The target is a death-on-curing family protein from Cyanobacteriota.

Target sequence: MSIHWLSMRLVIAIHQEQISEHGGADGLRDKGLLESALIRPQNQYYYHKITNISSLASTYTFSIVKNHPFIDGNKRTGFISGVTFLMLNGSHFTASEVEVVHIIQTLASGRITEEELQQWFVKKSKQMNN

Starting antibody Fv, with heavy (HC) and light (LC) chains each numbered sequentially: VH: QVQLVQSGAEVKKPGSSVKVSCKASGYTFSGSTIHWVRQAPGQGLEWMGEIWIRIGLKDYNQRFKGRVTITADESTSTAYMELSSLRSEDTAVYYCARVVYVYDKTTAIWGQGTLVTVSS VL: DIVMTQTPLSLSVTPGQPASISCRSSQSLLRGRDKDSLHWYLQKPGQSPQLLIYEASNRASGVPDRFSGSGSGTDFTLKISRVEAEDVGVYYCMQDYSDTYTFGQGTKLEIK

In silico complex, binder last:
């Protein structure tokens, strides 16, 4: 089964939706930082043999939040991008809204490691009911 | 070398509390999950709860509802489990375990165990 | 809580012979395309538990090739291809799918 990767076009669309719904300044601050964030999960899969979908999803979230490629909405865009990757690949995310806000704020402040975020994504990802 | 060293055995009376410590050495304490598991004499393993050190996320086995408190102190690399309102059925060996998930590999390191005896 | 049921609860094996332990969960442990939230531990006499198999089929570091895990969803199996004297102890399956982790009852392996 092939993995459905996020395109730049899709992530920019996610960002535009988050700005429209929640406010903030629109705009891509650095396209290269976005490109870098979006290629990292594929590099992990193809060159480092990381095959866990939940782990790859966490890499999208981590890299977008830490690379900060947008003017605003990096936290929300990073999280929704990770969840969107899960959904495209047969999983859904089960954490409560309160827990999500706490974890993403902690990530943005530099107080959570990539490994901690990865473990959290693994714990909160479940198979979609089909 | 990665180690978890637990506090020594304790003898307690019913109705009292016990606080077991679990000190980590040889790695960064932050960035890991600490679990507490107990084993009554001749019995199986029973998960009590966990703490995610840096983010403070905690989960408890509802069987212990309100009697278990799990905490951690990053500055001393020590996790704690406190069990209150002790009963004779709480006599057990109490283990801490560090579980780390890195690049799809899981590792688990267990402390040596702490015997808690509850007797009247 | 997810109930984990192991069979058999006790197993006597002649050295060099295979052994098989079954674990059944009361609900599915599937995580989409990811491996199931099912793990195997061994507790040797007088020792702390040690991780053998994680995510149903991955051997932990330092675990011999004679140990293998298989299964998916609700039915899981731990196999030992050739039992050795040092394999004596109690084997537990454990799930971390839910927020409350649970162990099976344990399977005591003895040498015949």
């Amino acid at each position: 089964m092939s993995i459905h990767w996020l395109s730049m076009r899709l992530v920019i669309a996610i960002h535009q939706e988050q700005i429209s719904e929640h406010g903030g300044a629109d705009g891509l601050r650095d396209k290269g930082l976005l490109e870098s964030a979006l290629i990292r999960p594929q590099n992990q899969y193809y060159y480092h043999k990381i095959t866990n979908i939940s782990s790859l999803a966490s890499t999208y979230t981590f890299s977008i939040v830490k690379n900060h490629p947008f003017i605003d909405g990096n936290k929300r865009t990073g999280f929704i991008s990770g969840v969107t990757f899960l959904m495209l690949n047969g999983s859904h995310f089960t954490a409560s809204e309160v827990e999500v806000v706490h974890i993403i704020q902690t990530l943005a402040s530099g107080r959570i490691t990539e490994e901690e975020l990865q473990q959290w994504f693994v714990k909160k990802s479940k198979q979609m009911n089909n | 070398q990665v180690q978890l060293v637990q506090s020594g055995a304790e003898v307690k009376k019913p109705g009292s509390s016990v606080k077991v410590s679990c000190k980590a050495s040889g790695y960064t304490f932050s960035g890991s999950t600490i679990h507490w598991v107990r084993q009554a004499p001749g019995q199986g393993l029973e998960w009590m709860g966990e703490i995610w050190i840096r983010i403070g996320l905690k989960d408890y086995n509802q069987r212990f509802k309100g009697r278990v408190t799990i905490t951690a102190d990053e500055s001393t690399s020590t996790a704690y489990m406190e069990l209150s309102s002790l009963r004779s059925e709480d006599t057990a060996v109490y283990y801490c375990a560090r579980v780390v998930y890195v690049y799809d590999k899981t590792t688990a390191i267990w402390g040596q165990g702490t015997l808690v005896t509850v007797s009247s | 809580d997810i109930v984990m049921t192991q069979t058999p609860l006790s197993l006597s094996v002649t050295p060099g012979q295979p052994a098989s332990i079954s674990c059944r969960s009361s609900q599915s442990l599937l995580r989409g395309r990811d491996k199931d939230s099912l793990h195997w531990y061994l507790q040797k006499p007088g020792q702390s538990p040690q991780l053998l198999i994680y995510e149903a089929s991955n051997r932990a570091s330092g675990v011999p090739d004679r140990f293998s895990g298989s299964g998916s969803g609700t039915d899981f199996t731990l196999k030992i291809s050739r039992v050795e004297a040092e394999d004596v102890g109690v084997y537990y399956c454990m799930q971390d799918y839910s927020d409350t982790y649970t162990f099976g009852q344990g399977t005591k392996l003895e040498i015949k």

Every structure here is predicted, and every binding outcome is inferred from those structures rather than measured.

## Step 1: Threonine and leucine

Is binding worse or better with HC Tyr101Thr/LC Arg31Leu? Far worse, by prediction. HC Tyr101 hydrogen-bonds to target Asn52 and Ser55 and rests against Gln118, Gln119 and Val122, while LC Arg31 bonds to the target backbone at Val122 and Ser125. Threonine lacks the ring's reach, and leucine's side chain cannot hydrogen-bond. The variant cannot be placed reliably, and the start remains the working design.

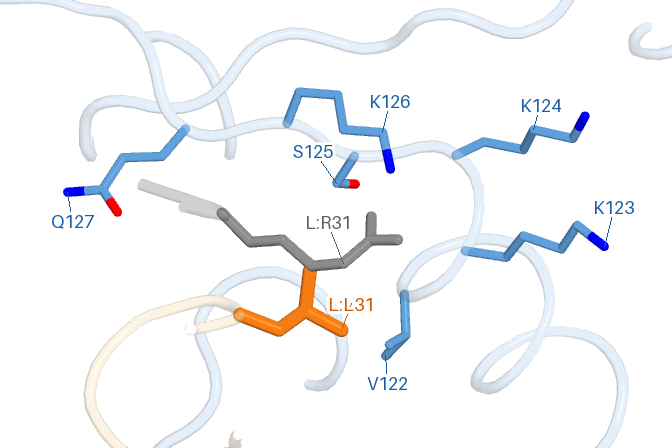
LC Arg31Leu near target Val122 through Gln127, with the old side chain gray, the new one orange and the target blue. The close-ups each come from a single predicted structure, whose polar contacts are dashed; the description keeps to bonds found in a majority of the models.

## Step 2: Aromatic side chains

Does HC Gly31Tyr/HC Leu57Tyr/LC Tyr101Trp outperform the working design? No, it is predicted to fall far short. HC Gly31 grazes target Thr113 and Glu116, HC Leu57 lies against target Glu99, and LC Tyr101 hydrogen-bonds to target Lys123. Each replacement adds bulk, so crowding is plausible, though no dependable structure emerges to confirm it.

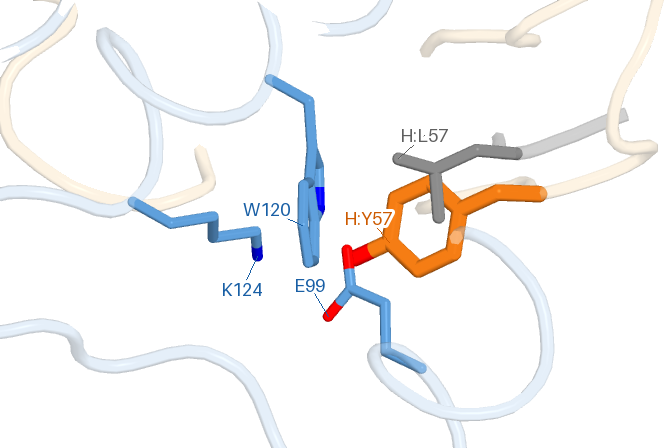
HC Leu57Tyr beside target Glu99, Trp120 and Lys124.

## Step 3: Histidine and aspartates

Is HC Gly31His/HC Glu50Asp/LC Leu30Asp worth making? Probably not; predicted binding falls steeply. HC Glu50 forms a salt bridge with target Lys123 that a shorter aspartate might miss. LC Leu30 trades its packing against target Gln127 for a charged side chain, and histidine adds bulk near target Glu116. With the new complex uncertain, these remain only possible causes.

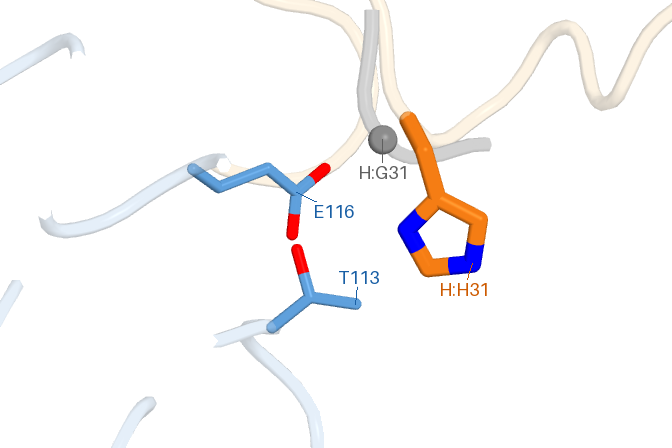
HC Gly31His near target Thr113 and Glu116.

## Step 4: An isomer and two polar residues

If we introduce HC Ile55Leu/LC Gly32Asn/LC Ser98Asp, should the binder improve? Yes, an improvement is expected. HC Leu55 keeps isoleucine's packing against target Ile103 and Ile112 and its backbone bond to His102. Both LC positions previously only brushed the target; now LC Asn32 hydrogen-bonds to target Ser54, and LC Asp98 forms a salt bridge with target Lys126.

Nearby, LC Arg31 and Arg33 gain backbone bonds to target Gln127, while LC Arg31 and Asp34 lose some other contacts. The new polar pairings may explain the gain, but none is tested alone. All three replacements enter the working design.

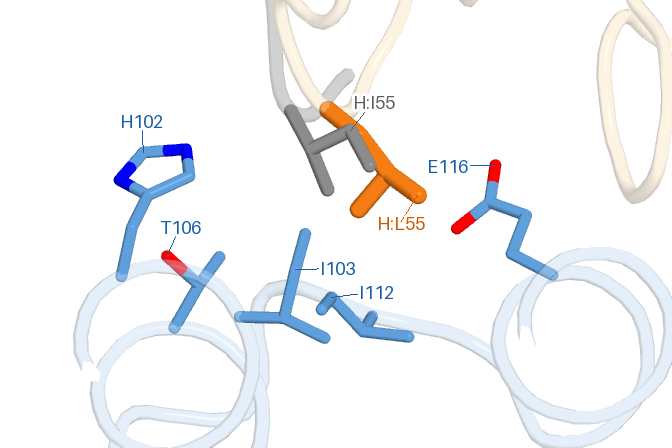
HC Ile55Leu among target His102, Ile103 and Ile112.

## Step 5: Across the heavy-chain loops

Would binding suffer with HC Ser30Gly/HC Leu55Ile/HC Tyr101Leu? Yes, the predicted loss is large. HC Ile55 makes the same contacts as leucine, and HC Gly30 gives up only a glancing touch on target Glu116. The clearest change is at HC 101, where leucine retains target Gln119 but loses Gln118 and Val122. This surface seems to suit a broad ring.

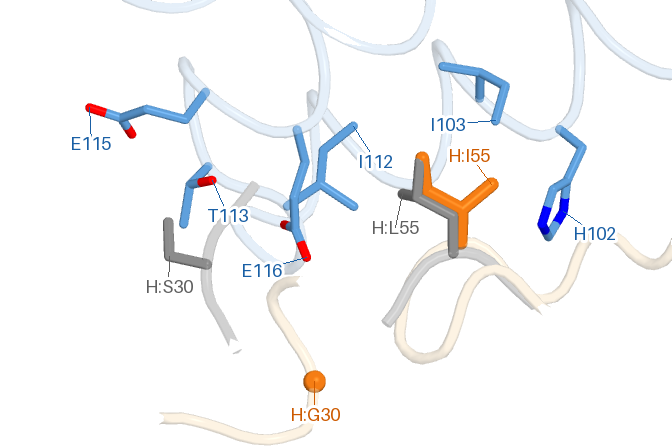
HC Leu55Ile and HC Ser30Gly with target His102, Ile103, Ile112 and Glu116.

## Step 6: Amides and an acid

Does HC Gly31Asn/HC Ser32Gln/HC Tyr101Asp make binding worse or better? Much worse in the prediction. Short, charged HC Asp101 keeps none of tyrosine's packing against target Gln118, Gln119 and Val122. The amides offer little in return: HC Asn31 merely skims target Glu116, and HC Gln32 finds no lasting partner. The antibody also shifts on the target, rearranging contacts in both chains.

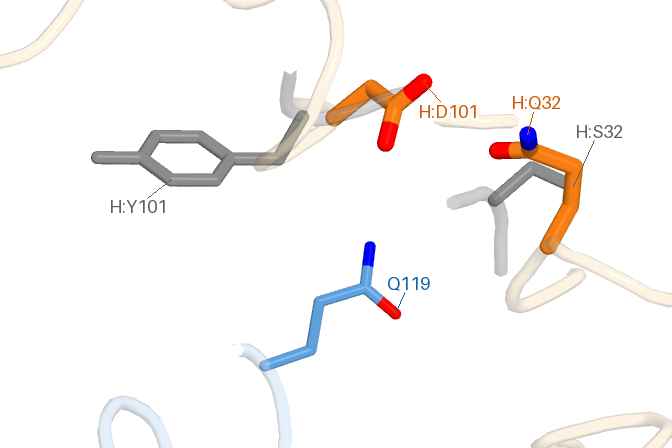
HC Tyr101Asp and HC Ser32Gln near target Gln119, with the old binder overlaid on the new pose.

## Step 7: Tryptophan and isoleucine

Can we say that HC Tyr103Trp/LC Arg33Ile outperforms the working design? Yes, it is predicted to bind better. HC Tyr103 packs against target Ile50 and makes a backbone bond to Gln118; the larger tryptophan spreads across Gln44, Ile50, Ser55, Glu114 and Gln118. LC Ile33 still touches target Met1 but loses arginine's packing against Ile53 and its bonds to Ser2, Asn89 and Gln127. The wider ring may outweigh those losses, although the pair is judged together. Both replacements are carried forward.

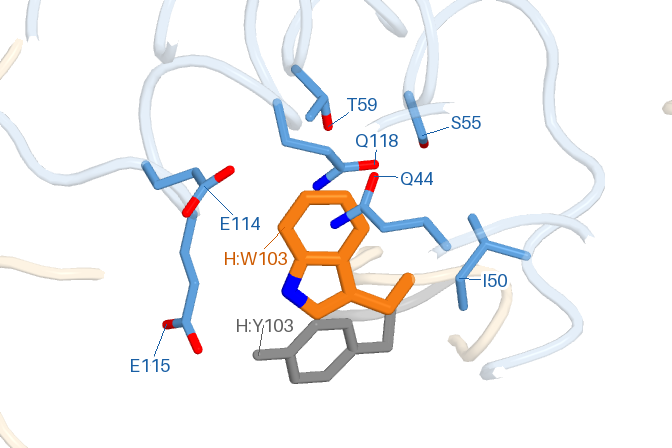
HC Tyr103Trp among target Gln44, Ile50, Ser55, Glu114 and Gln118.

## Step 8: Leucine and histidine

Would HC Tyr101Leu/LC Leu30His be worthwhile? Probably not; a sharp drop in binding is predicted. HC Tyr101 now bonds to target Asn52 and, through its backbone, Gln118, while leaning on Val122. Leucine has neither its ring nor its hydroxyl, and histidine puts a more polar group where LC Leu30 meets target Gln127. No trustworthy arrangement shows which matters more.

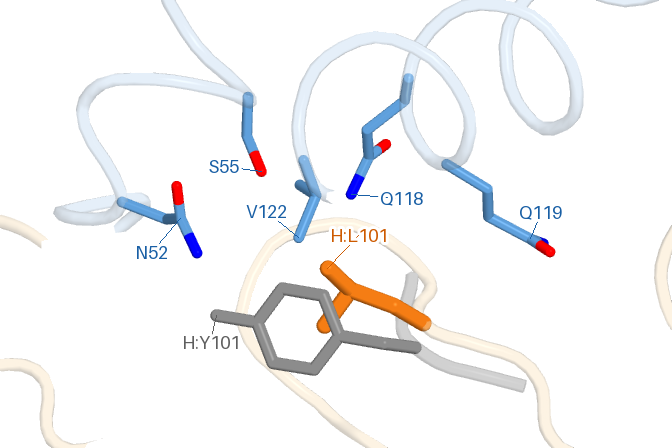
HC Tyr101Leu with target Asn52, Gln118, Gln119 and Val122.

## Step 9: Glutamate and threonine

Should we expect an improvement from HC Gly31Glu/LC Tyr97Thr? No, expect a large decline. HC Gly31 sits close to target Glu116, which could repel another acid. LC Tyr97 lies against target Lys126, and threonine offers less surface to that long side chain. Both explanations are tentative because the variant's placement is unresolved.

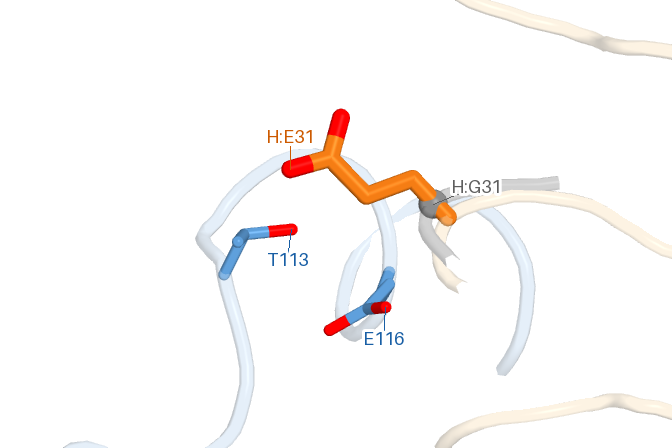
HC Gly31Glu beside target Thr113 and Glu116.

## Step 10: Rearranging charges

If HC Asp59Glu/HC Tyr101Lys/HC Asp104Ser were made, would binding suffer? Yes, severely, according to the prediction. HC Lys101 only brushes target Gln118 and Gln119, losing tyrosine's hold on Asn52 and Val122. HC Asp104 packs against target Ile50 and bonds to Thr51 and Asn52, whereas serine, perhaps too short, keeps none of this. HC Asp59 has no stable contact, and glutamate there scarcely reaches target Lys124.

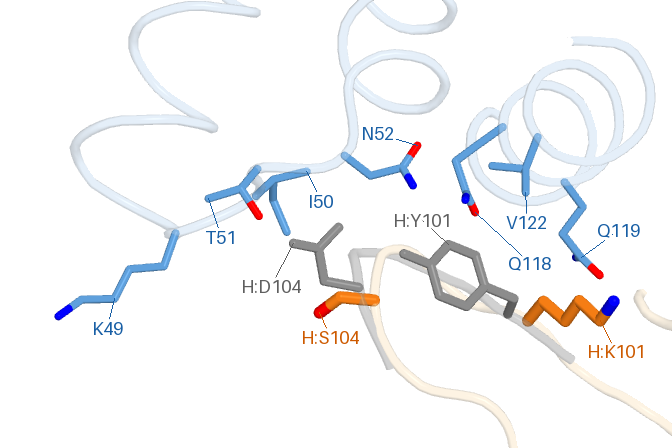
HC Tyr101Lys and HC Asp104Ser with target Ile50, Thr51, Asn52, Gln118 and Val122.

## Step 11: The first light-chain loop

Is binding worse or better with LC Ile33Arg/LC Asp36Tyr? Better, as modelled. Where isoleucine touches only target Met1, the restored arginine also packs against Ile53 and bonds to Ser2, Asn89 and Gln127. Its long stem and polar tip appear to suit this mixed surface. HC Glu50 also regains its salt bridge with target Lys123. Neither residue at LC 36 contacts the target steadily, so any contribution there is unexplained. Both replacements join the working design.

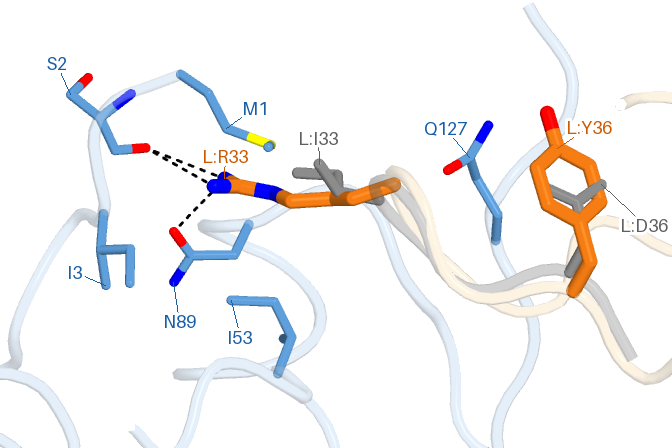
LC Ile33Arg and LC Asp36Tyr with target Met1, Ser2, Ile53, Asn89 and Gln127.

## Step 12: Two aspartate positions

Does HC Asp104Asn/LC Asp34Glu outperform the working design? No, its predicted binding is weaker. HC Asn104 stays against target Ile50 but exchanges the bonds to Thr51 and Asn52 for one to the Lys49 backbone. A carboxylate probably accepts bonds from this loop better than an amide does. LC Glu34 loses aspartate's faint touch on target Met1. Elsewhere, the HC Glu50 salt bridge disappears, as does HC Val102's packing against target Glu115.

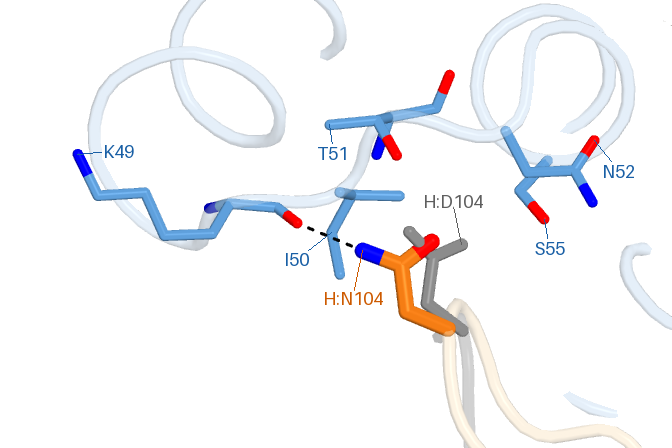
HC Asp104Asn beside target Lys49 through Asn52.

## Step 13: Changing side-chain sizes

Is HC Arg54Gly/HC Leu55Tyr/LC Asn32Ser worth trying? Probably not; binding is predicted to fall a long way. Glycine removes the side chain that pairs with target Glu116 and bonds to the Arg111 backbone. Tyrosine may crowd target Ile103 and Ile112, and serine may miss LC Asn32's partners, target Asn52 and Ser54. The resulting complex is too uncertain to check these ideas.

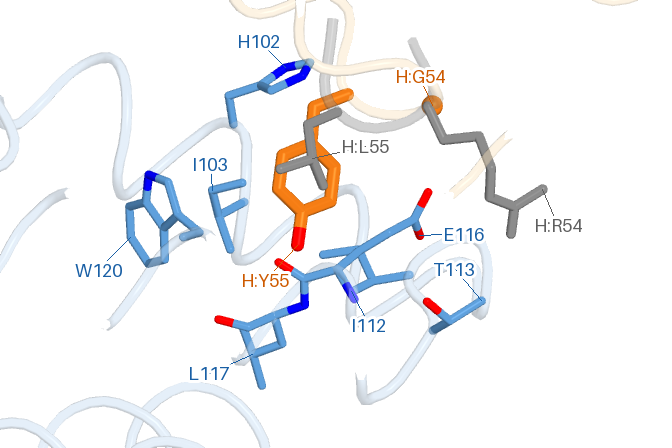
HC Leu55Tyr and HC Arg54Gly near target His102, Ile103, Ile112 and Glu116.

## Step 14: Neutral side chains

With HC Arg54Met/LC Asp99Gln, should we expect the binder to improve? No, expect a decline. HC Met54 still packs against target Glu116 but loses the salt bridge and the bond to Arg111. LC Gln99 only grazes target Lys123 and Lys124, where aspartate forms a salt bridge with Lys123. Contacts gained by HC Leu57, Trp103 and Asp104 apparently do not make up for the missing charge pairs.

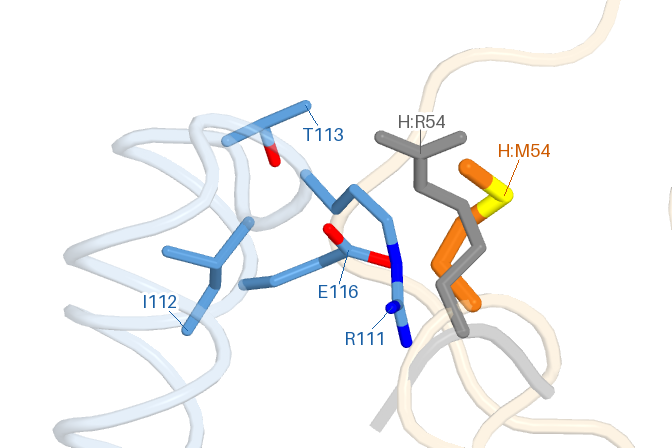
HC Arg54Met with target Arg111, Ile112, Thr113 and Glu116.

## What the target wants

The best design comes from step 11 and is predicted to bind far better than the start. It carries HC Ile55Leu/HC Tyr103Trp/LC Gly32Asn/LC Asp36Tyr/LC Ser98Asp.

Final sequence: VH: QVQLVQSGAEVKKPGSSVKVSCKASGYTFSGSTIHWVRQAPGQGLEWMGEIWIRLGLKDYNQRFKGRVTITADESTSTAYMELSSLRSEDTAVYYCARVVYVWDKTTAIWGQGTLVTVSS VL: DIVMTQTPLSLSVTPGQPASISCRSSQSLLRNRDKYSLHWYLQKPGQSPQLLIYEASNRASGVPDRFSGSGSGTDFTLKISRVEAEDVGVYYCMQDYDDTYTFGQGTKLEIK

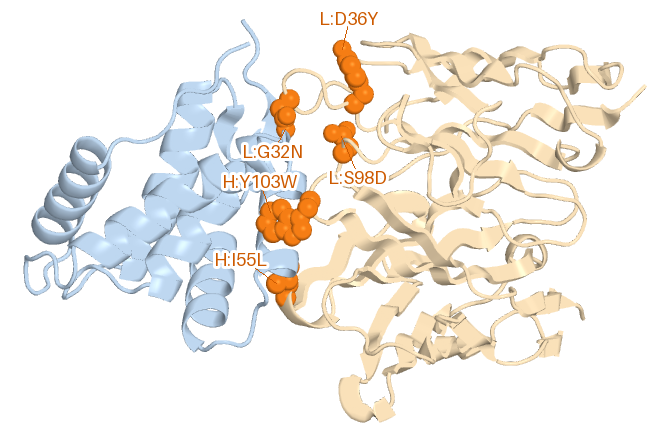
The whole final complex, with the target pale blue, the binder pale orange and side chains that differ from the start as orange spheres.

Because the replacements come in groups, each position's preference is an inference. The predictions favor broad aromatics at HC 101 and 103: tyrosine against target Gln118 and Val122, and tryptophan spanning Ile50 to Gln118. They also favor an aliphatic residue at HC 55, beside target Ile103 and Ile112.

Around this packing, they favor complementary charges, with HC Arg54 facing target Glu116, and HC Glu50 and LC Asp99 facing target Lys123. The preferred hydrogen-bonding residues are HC Asp104 at target Thr51 and Asn52, LC Asn32 at target Asn52 and Ser54, and LC Arg31 and Arg33 near the target's two ends.

The predictions argue against replacing HC Tyr101 with a nonaromatic residue, enlarging HC Gly31, or removing the charge at HC 54, HC 104 or LC 99.